# Fitting a two-helix minibinder to a Streptomyces coactosin family protein

How does a binder grip a surface that mixes greasy patches with charges? This site, on a coactosin family protein from Streptomyces, is a largely helical stretch where prolines, a glycine and aliphatic side chains alternate with lysines. A partner has to cover the nonpolar parts while leaving the charged groups with water or an opposite charge.

Target sequence: MEISADVKDAYETVRRSDSSIRWATFVYSGNVLVLDQTGSDHEAFLARLPQDAPVFAYYRAEVPVADATRTRFAFITWVGSNTSPLKKGKIPVDKPAIKQIIKDFSADITTSDPAELAYERIQDKLSAASY

Starting binder, 92 residues: DEDEDEDEEEDEEEREEEKIEEIADKRYRIQAGKIKKMIEIIEEFEERLESDSSSSGDGSEAKETIKILEKMLLPVVDIVFAFEKKMDEFQQ

Here is the predicted structure of the unmutated complex.
């Protein structure tokens, strides 16, 4: 598979401490993974999750750890419940190459349930990953 | 002596968990390789059917064959997602 350069650029934008961008979504365009959208609003993030296709995402959240608030990052794989077997099968084939670009994360979330991607649920998973 | 056995037991338990994670990762990658090969076959079949469709082929038979191939793919994909969920539990 090919991964567009804008995927790495968006990943680095979300990582930067001086950026207001909190998430980026990535989608297939043919056999190429491309940037879909960036944003800072959580409801706008949820709006990018279709029922019939996968979406990969990189998500920055503030989580309480001990006496402090920490910035932590999640790698998210959304799998729409109506995703075809062919599209669904590409996910495990392509995910290792994507993770060679998107390396810095504390939680790896895969779900078809939008309730699992509520902001508080993302925070819970990031807090549980306390290594 | 028993304290040392207790310490070794704790270290052995951590090593067992690491071994389980390694086995699950290896199985994930093996199954993902099988999925890749099956996808390549389906895509080649789709390309050949598309190039032949201009000659007079009936698209319904080709679409039916592709559906069968996708149904064969689905159980392998489901196994990989089950392995992935197991690996996520160990990373947590």
């Amino acid at each position: 598979m090919e991964i567009s350069a804008d995927v790495k650029d968006a990943y680095e934008t979300v990582r930067r401490s001086d950026s207001s961008i909190r998430w980026a979504t990535f989608v297939y365009s043919g056999n190429v993974l491309v940037l879909d959208q960036t944003g800072s609003d959580h409801e706008a993030f949820l709006a990018r999750l279709p029922q019939d296709a996968p979406v990969f995402a990189y998500y920055r959240a503030e989580v309480p750890v001990a006496d402090a608030t920490r910035t932590r990052f999640a790698f998210i794989t959304w799998v729409g419940s109506n995703t075809s077997p062919l599209k669904k099968g590409k996910i495990p084939v392509d995910k290792p190459a994507i993770k060679q670009i998107i390396k810095d994360f504390s939680a790896d979330i895969t779900t078809s349930d939008p309730a699992e991607l509520a902001y508080e649920r993302i925070q819970d998973k990031l807090s549980a990953a306390s290594y | 002596d028993e304290d040392e056995d207790e310490d070794e037991e704790e270290d052995e338990e951590e090593r067992e968990e690491e071994k389980i994670e390694e086995i699950a990762d290896k199985r994930y990658r093996i199954q993902a390789g099988k999925i890749k090969k099956m996808i390549e076959i389906i895509e080649e079949f789709e390309e050949r059917l598309e190039s032949d469709s201009s000659s007079s082929g009936d698209g319904s038979e080709a679409k039916e064959t592709i559906k069968i191939l996708e149904k064969m793919l689905l159980p392998v994909v489901d196994i990989v997602f089950a392995f992935e969920k197991k690996m996520d539990e160990f990373q947590q």

All structures and binding outcomes here come from a structure prediction model, and none has been measured in an assay. Each mutant is made from the reference, the best design up to that point, and compared with it.

## 1. Y28F

Tyr28, on the binder's first helix, rests against the target's Pro92 and hydrogen bonds to its backbone. With phenylalanine there, predicted binding is weaker, and the model cannot place the binder reliably. Phenylalanine keeps the ring but lacks the hydroxyl, which suggests that the hydrogen bond matters.

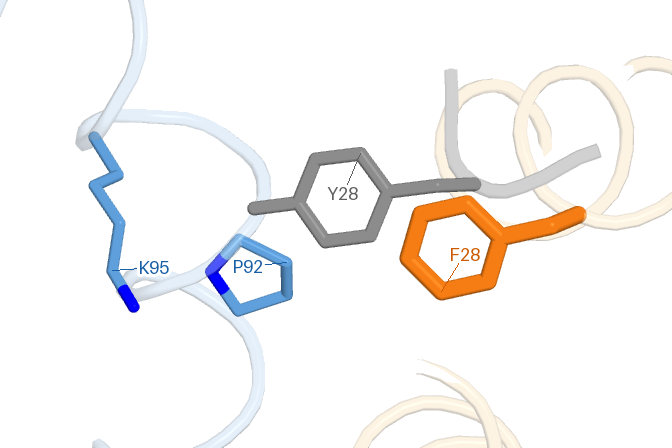
Y28F near Pro92 and Lys95, with the old side chain in gray, the new one in orange and target residues in blue. Each close-up shows one of several predicted models, with close polar atoms joined by dashes; the discussion ignores those that don't recur across predictions.

## 2. I35P + V77E

Binder Ile35 covers the target's Gly89 and Val93, while Val77, on the second helix, meets its Lys88 and Gly89. The pair comes out far behind in the prediction, with no trustworthy binding geometry. Proline tends to break a helix and glutamate is costly to bury, so either could be responsible.

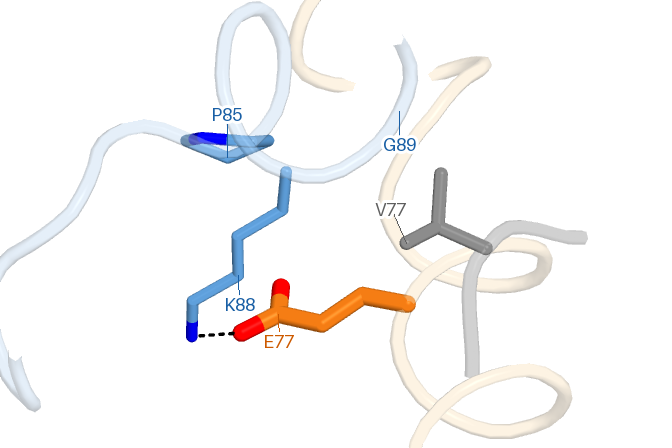
V77E beside the target's Pro85, Lys88 and Gly89.

## 3. I42M

The binder's Ile42 only grazes target Leu86. The methionine mutant underperforms in silico, and its placement becomes uncertain. So light a contact does little to explain the loss.

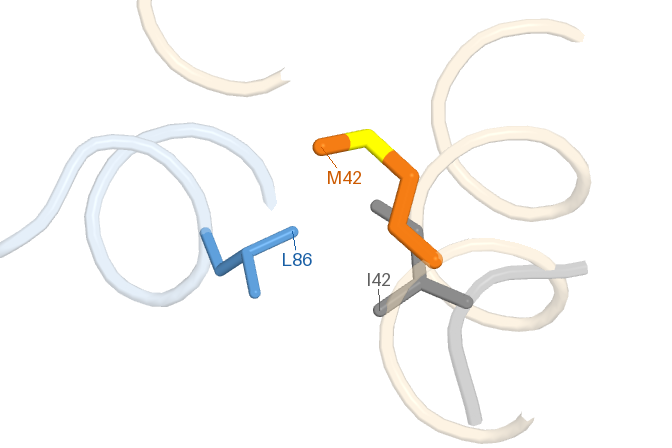
I42M next to the target's Leu86.

## 4. Q91K

Gln91 lies in the binder's C-terminal tail and has no lasting contact with the target. Lysine here is predicted to boost binding, and Q91K enters the reference. It finds no stable partner either, so the contacts leave the gain unexplained.

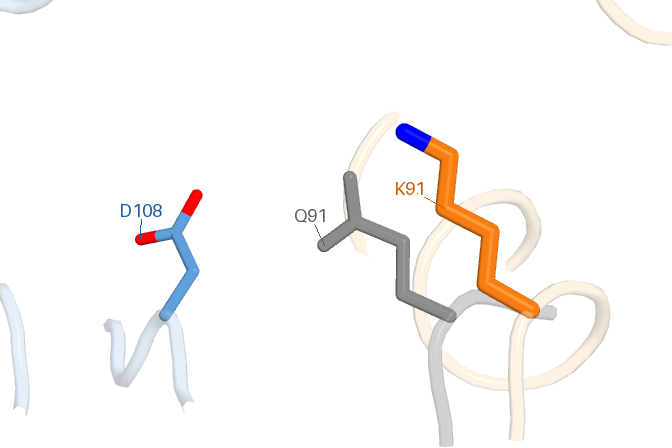
Q91K with the target's Asp108.

## 5. E50A

Glu50, on the binder's first helix, is clear of the target. Predicted binding is about the same with alanine, which also stays out of contact. The charge seems dispensable, and the reference keeps Glu50.

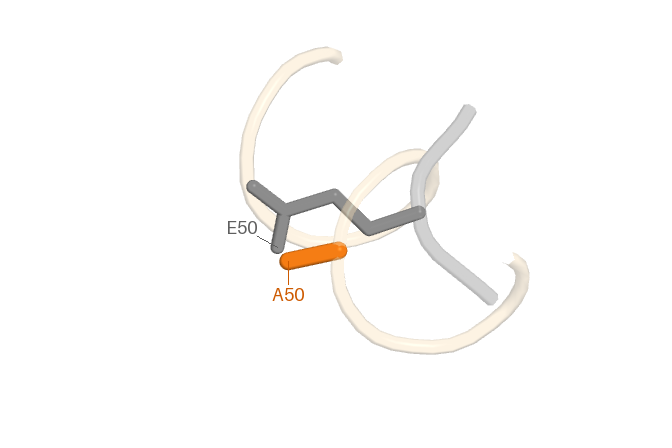
E50A, with no target residue close enough to draw.

## 6. R29K

Binder Arg29 brushes the target's Pro96. The lysine mutant comes out roughly level in the prediction and is not adopted. That faint contact disappears, as does one between binder Leu73 and target Leu86, so neither appears to count for much.

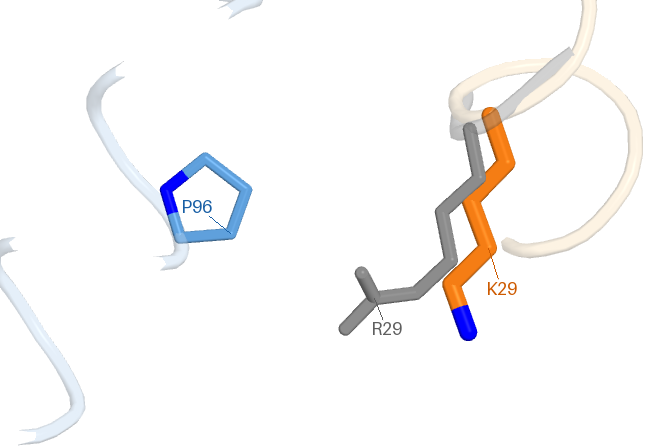
R29K near the target's Pro96.

## 7. V80A

Val80, on the binder's second helix, sits against target Pro92. With alanine, predicted binding is much stronger, and this mutant becomes the reference.

Ala80 still touches Pro92. Binder Ile35 now reaches that proline too, and binder Glu84 gains a salt bridge to target Lys99, although Leu73 lets go of Leu86. A plausible reading is that valine is too bulky against the rigid proline ring, and a lone methyl lets both helices settle more snugly.

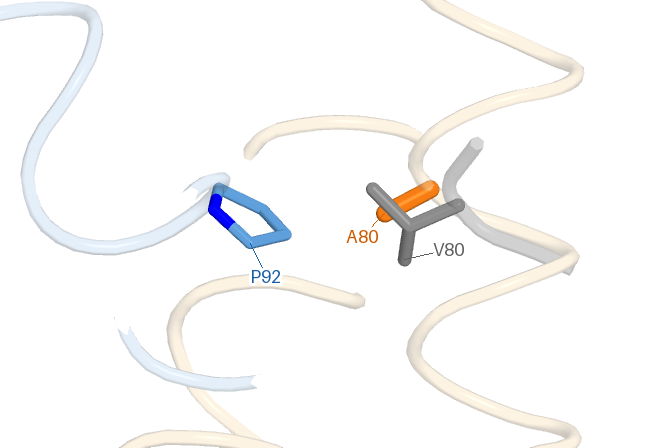
V80A against the target's Pro92.

## 8. I39V

Binder Ile39 spans the target's Leu86, Gly89 and Lys90. Shortened to valine, it leaves the design less likely to bind, by the model. Val39 holds only Leu86, while binder Leu73 picks up target Pro85. In this background, the shorter side chain apparently fails to reach across the patch.

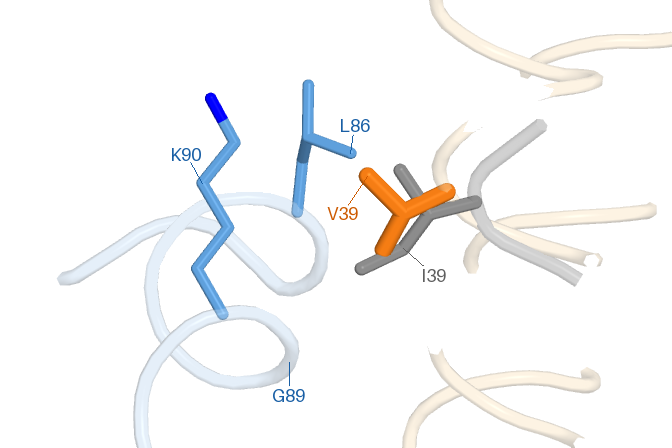
I39V facing the target's Leu86, Gly89 and Lys90.

## 9. K36I + E84F

Binder Lys36 lies against target Val93. Binder Glu84 forms salt bridges with the target's Lys95 and Lys99, despite the like charge of nearby Asp108. Together the substitutions are predicted to diminish binding sharply, and the model finds no dependable arrangement for the complex. Losing the salt bridges is a likely cause, but this mutant cannot separate the two changes.

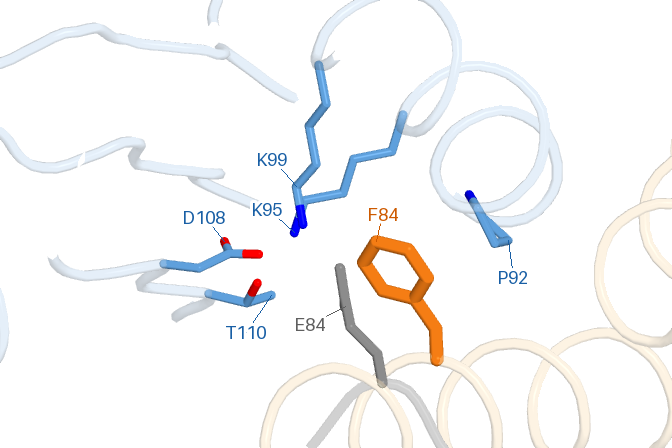
E84F among the target's Pro92, Lys95, Lys99, Asp108 and Thr110.

## 10. I42M

In the current reference, binder Ile42 sits firmly against target Leu86. Methionine, tried in this new setting, comes out far behind in the prediction. Met42 only skims Leu86, and binder Leu73 gains a contact with target Pro85. Both tests at this position suggest that compact, branched isoleucine fits better than a long, flexible chain.

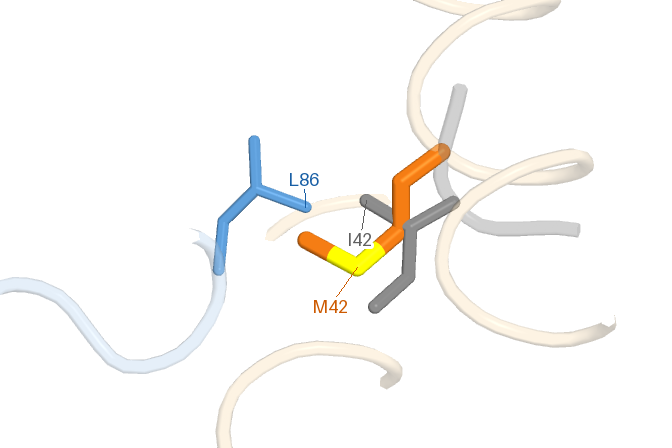
I42M alongside the target's Leu86.

## 11. S51K

Ser51, on the binder's first helix, makes no consistent contact with the target. Lysine leaves predicted binding essentially unchanged, and the reference stays as it is. The new side chain also finds no partner, as might be expected away from the interface.

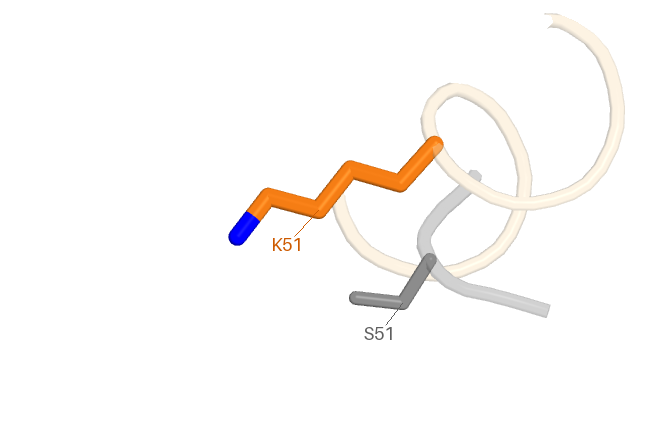
S51K, with no target residue near enough to show.

## 12. E84W

This time binder Glu84, the partner of target Lys95 and Lys99, changes alone. The tryptophan mutant underperforms badly in silico and cannot be positioned with confidence. Like phenylalanine in mutant 9, tryptophan puts a bulky, neutral ring where a carboxylate met two positive charges. Lost charge pairing, crowding or both could account for the result.

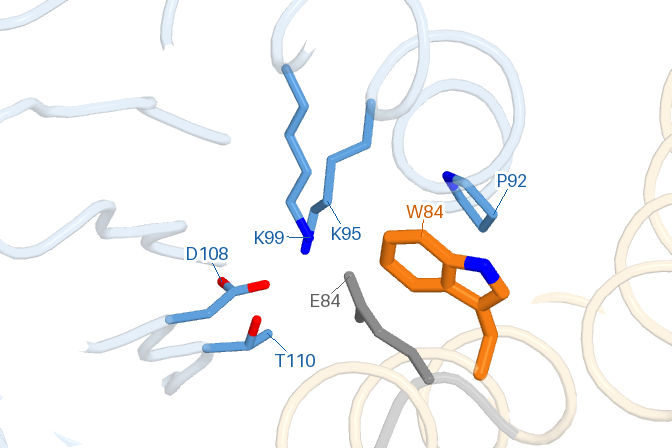
E84W laid onto the earlier design's pose, with the target's Pro92, Lys95, Lys99, Asp108 and Thr110.

## 13. V76Q

Val76, on the binder's second helix, has no persistent target contact. The glutamine mutant outperforms the reference in silico and replaces it. Gln76 does not engage the target either, but its neighbor Val77 gains a contact with target Pro92. The effect may be indirect, since glutamine generally suits a helix better than valine does.

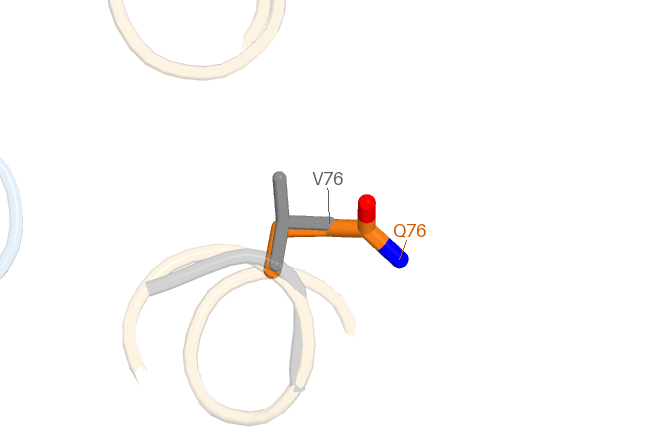
V76Q, with no target residue within drawing range.

## 14. K26A

Lys26, on the binder's first helix, does not engage the target. With alanine, the design is about as likely to bind, by the model, and the substitution is not kept. Ala26 makes no contact either, so this position seems to contribute little.

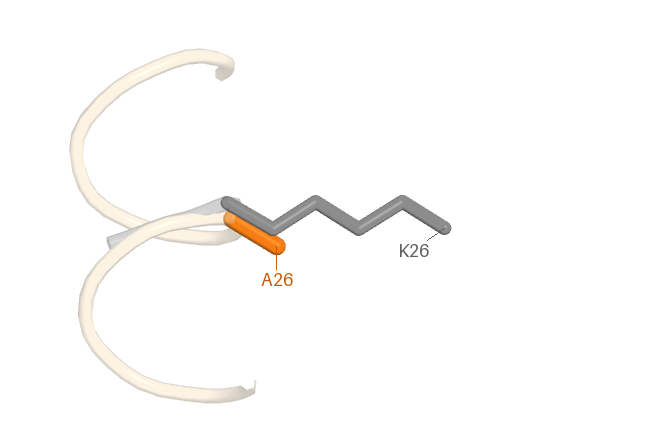
K26A, with no target residue close enough to appear.

## 15. I20M + I39V

Binder Ile20 is away from the interface, while Ile39 still covers the target's Leu86, Gly89 and Lys90. The pair comes out ahead in the prediction, and both substitutions are carried forward.

Met20 has no steady partner on the target. Val39 now keeps the whole patch, unlike in mutant 8, and binder Glu43 adds a contact with target Leu86. Valine's fit evidently depends on context, but both Met20 and Gln76 are new since that earlier test. Neither substitution in this pair can be credited alone.

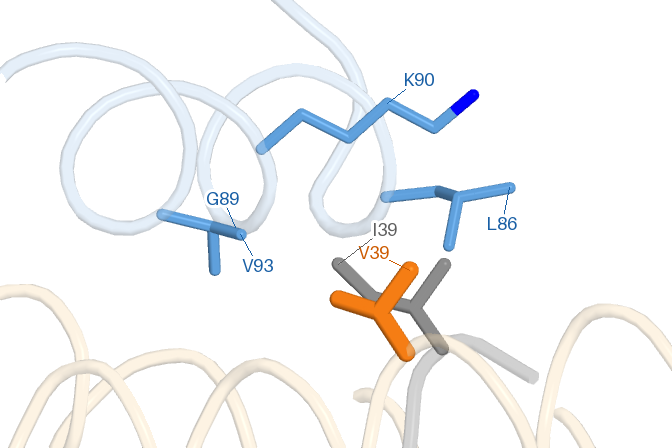
I39V with the target's Leu86, Gly89, Lys90 and Val93.

## 16. Y28L

Binder Tyr28 hydrogen bonds to the backbone of target Pro92 and leans on both Pro92 and Pro96. Leucine is predicted to diminish binding, so tyrosine stays.

Leu28 loses steady contact with the target. The binder's Ile35 and Val77 also leave Pro92, and its Phe81 leaves Thr110, though Val77 gains Gly89. Neither leucine nor phenylalanine can supply tyrosine's hydrogen bond, which probably helps hold the surrounding interface in place.

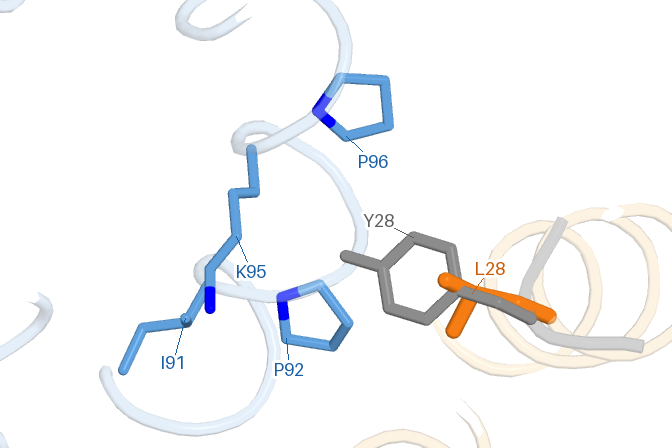
Y28L near the target's Ile91, Pro92, Lys95 and Pro96.

## What this target wants

The best design overall is mutant 15, which carries I20M + I39V + V76Q + V80A + Q91K. Its predicted binding is much stronger than that of the starting binder, and the model is confident in its interface.

Final sequence: DEDEDEDEEEDEEEREEEKMEEIADKRYRIQAGKIKKMVEIIEEFEERLESDSSSSGDGSEAKETIKILEKMLLPQVDIAFAFEKKMDEFKQ

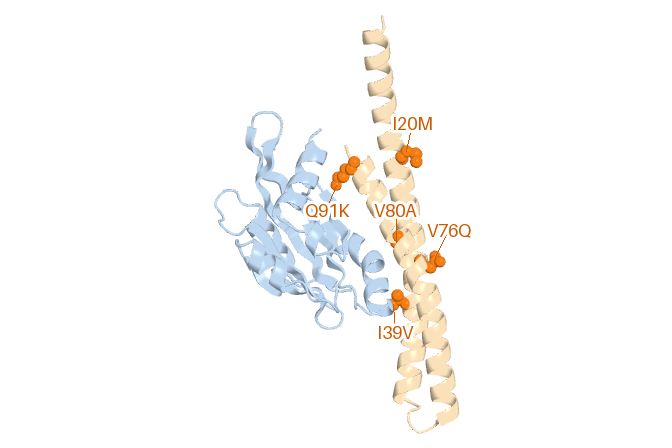
The final complex, with the target in pale blue, the binder in pale orange and side chains that differ from the start as orange spheres.

The predictions favor a close fit around the target's Pro92. On the binder, that means tyrosine at 28 for the backbone hydrogen bond and a small alanine at 80, with nonpolar Ile35 and Val77 completing the enclosure. Around target Leu86 and Gly89, they favor branched aliphatic side chains: isoleucine at 42, and isoleucine or valine at 39 depending on the background.

They also favor glutamate at binder position 84, paired with target Lys95 and Lys99. Binder Glu43 pairs with target Lys90, and Phe81 covers target Ile91 and Thr110, though neither is tested by substitution. Outside the contact surface, Gln76 and Lys91 help in the model, while the changes tried at 26, 29, 50 and 51 make little difference.

The changes to avoid, by these predictions, are removing the hydroxyl at 28, restoring valine's bulk at 80, placing methionine at 42 or an aromatic ring at 84, and combining proline at 35 with glutamate at 77.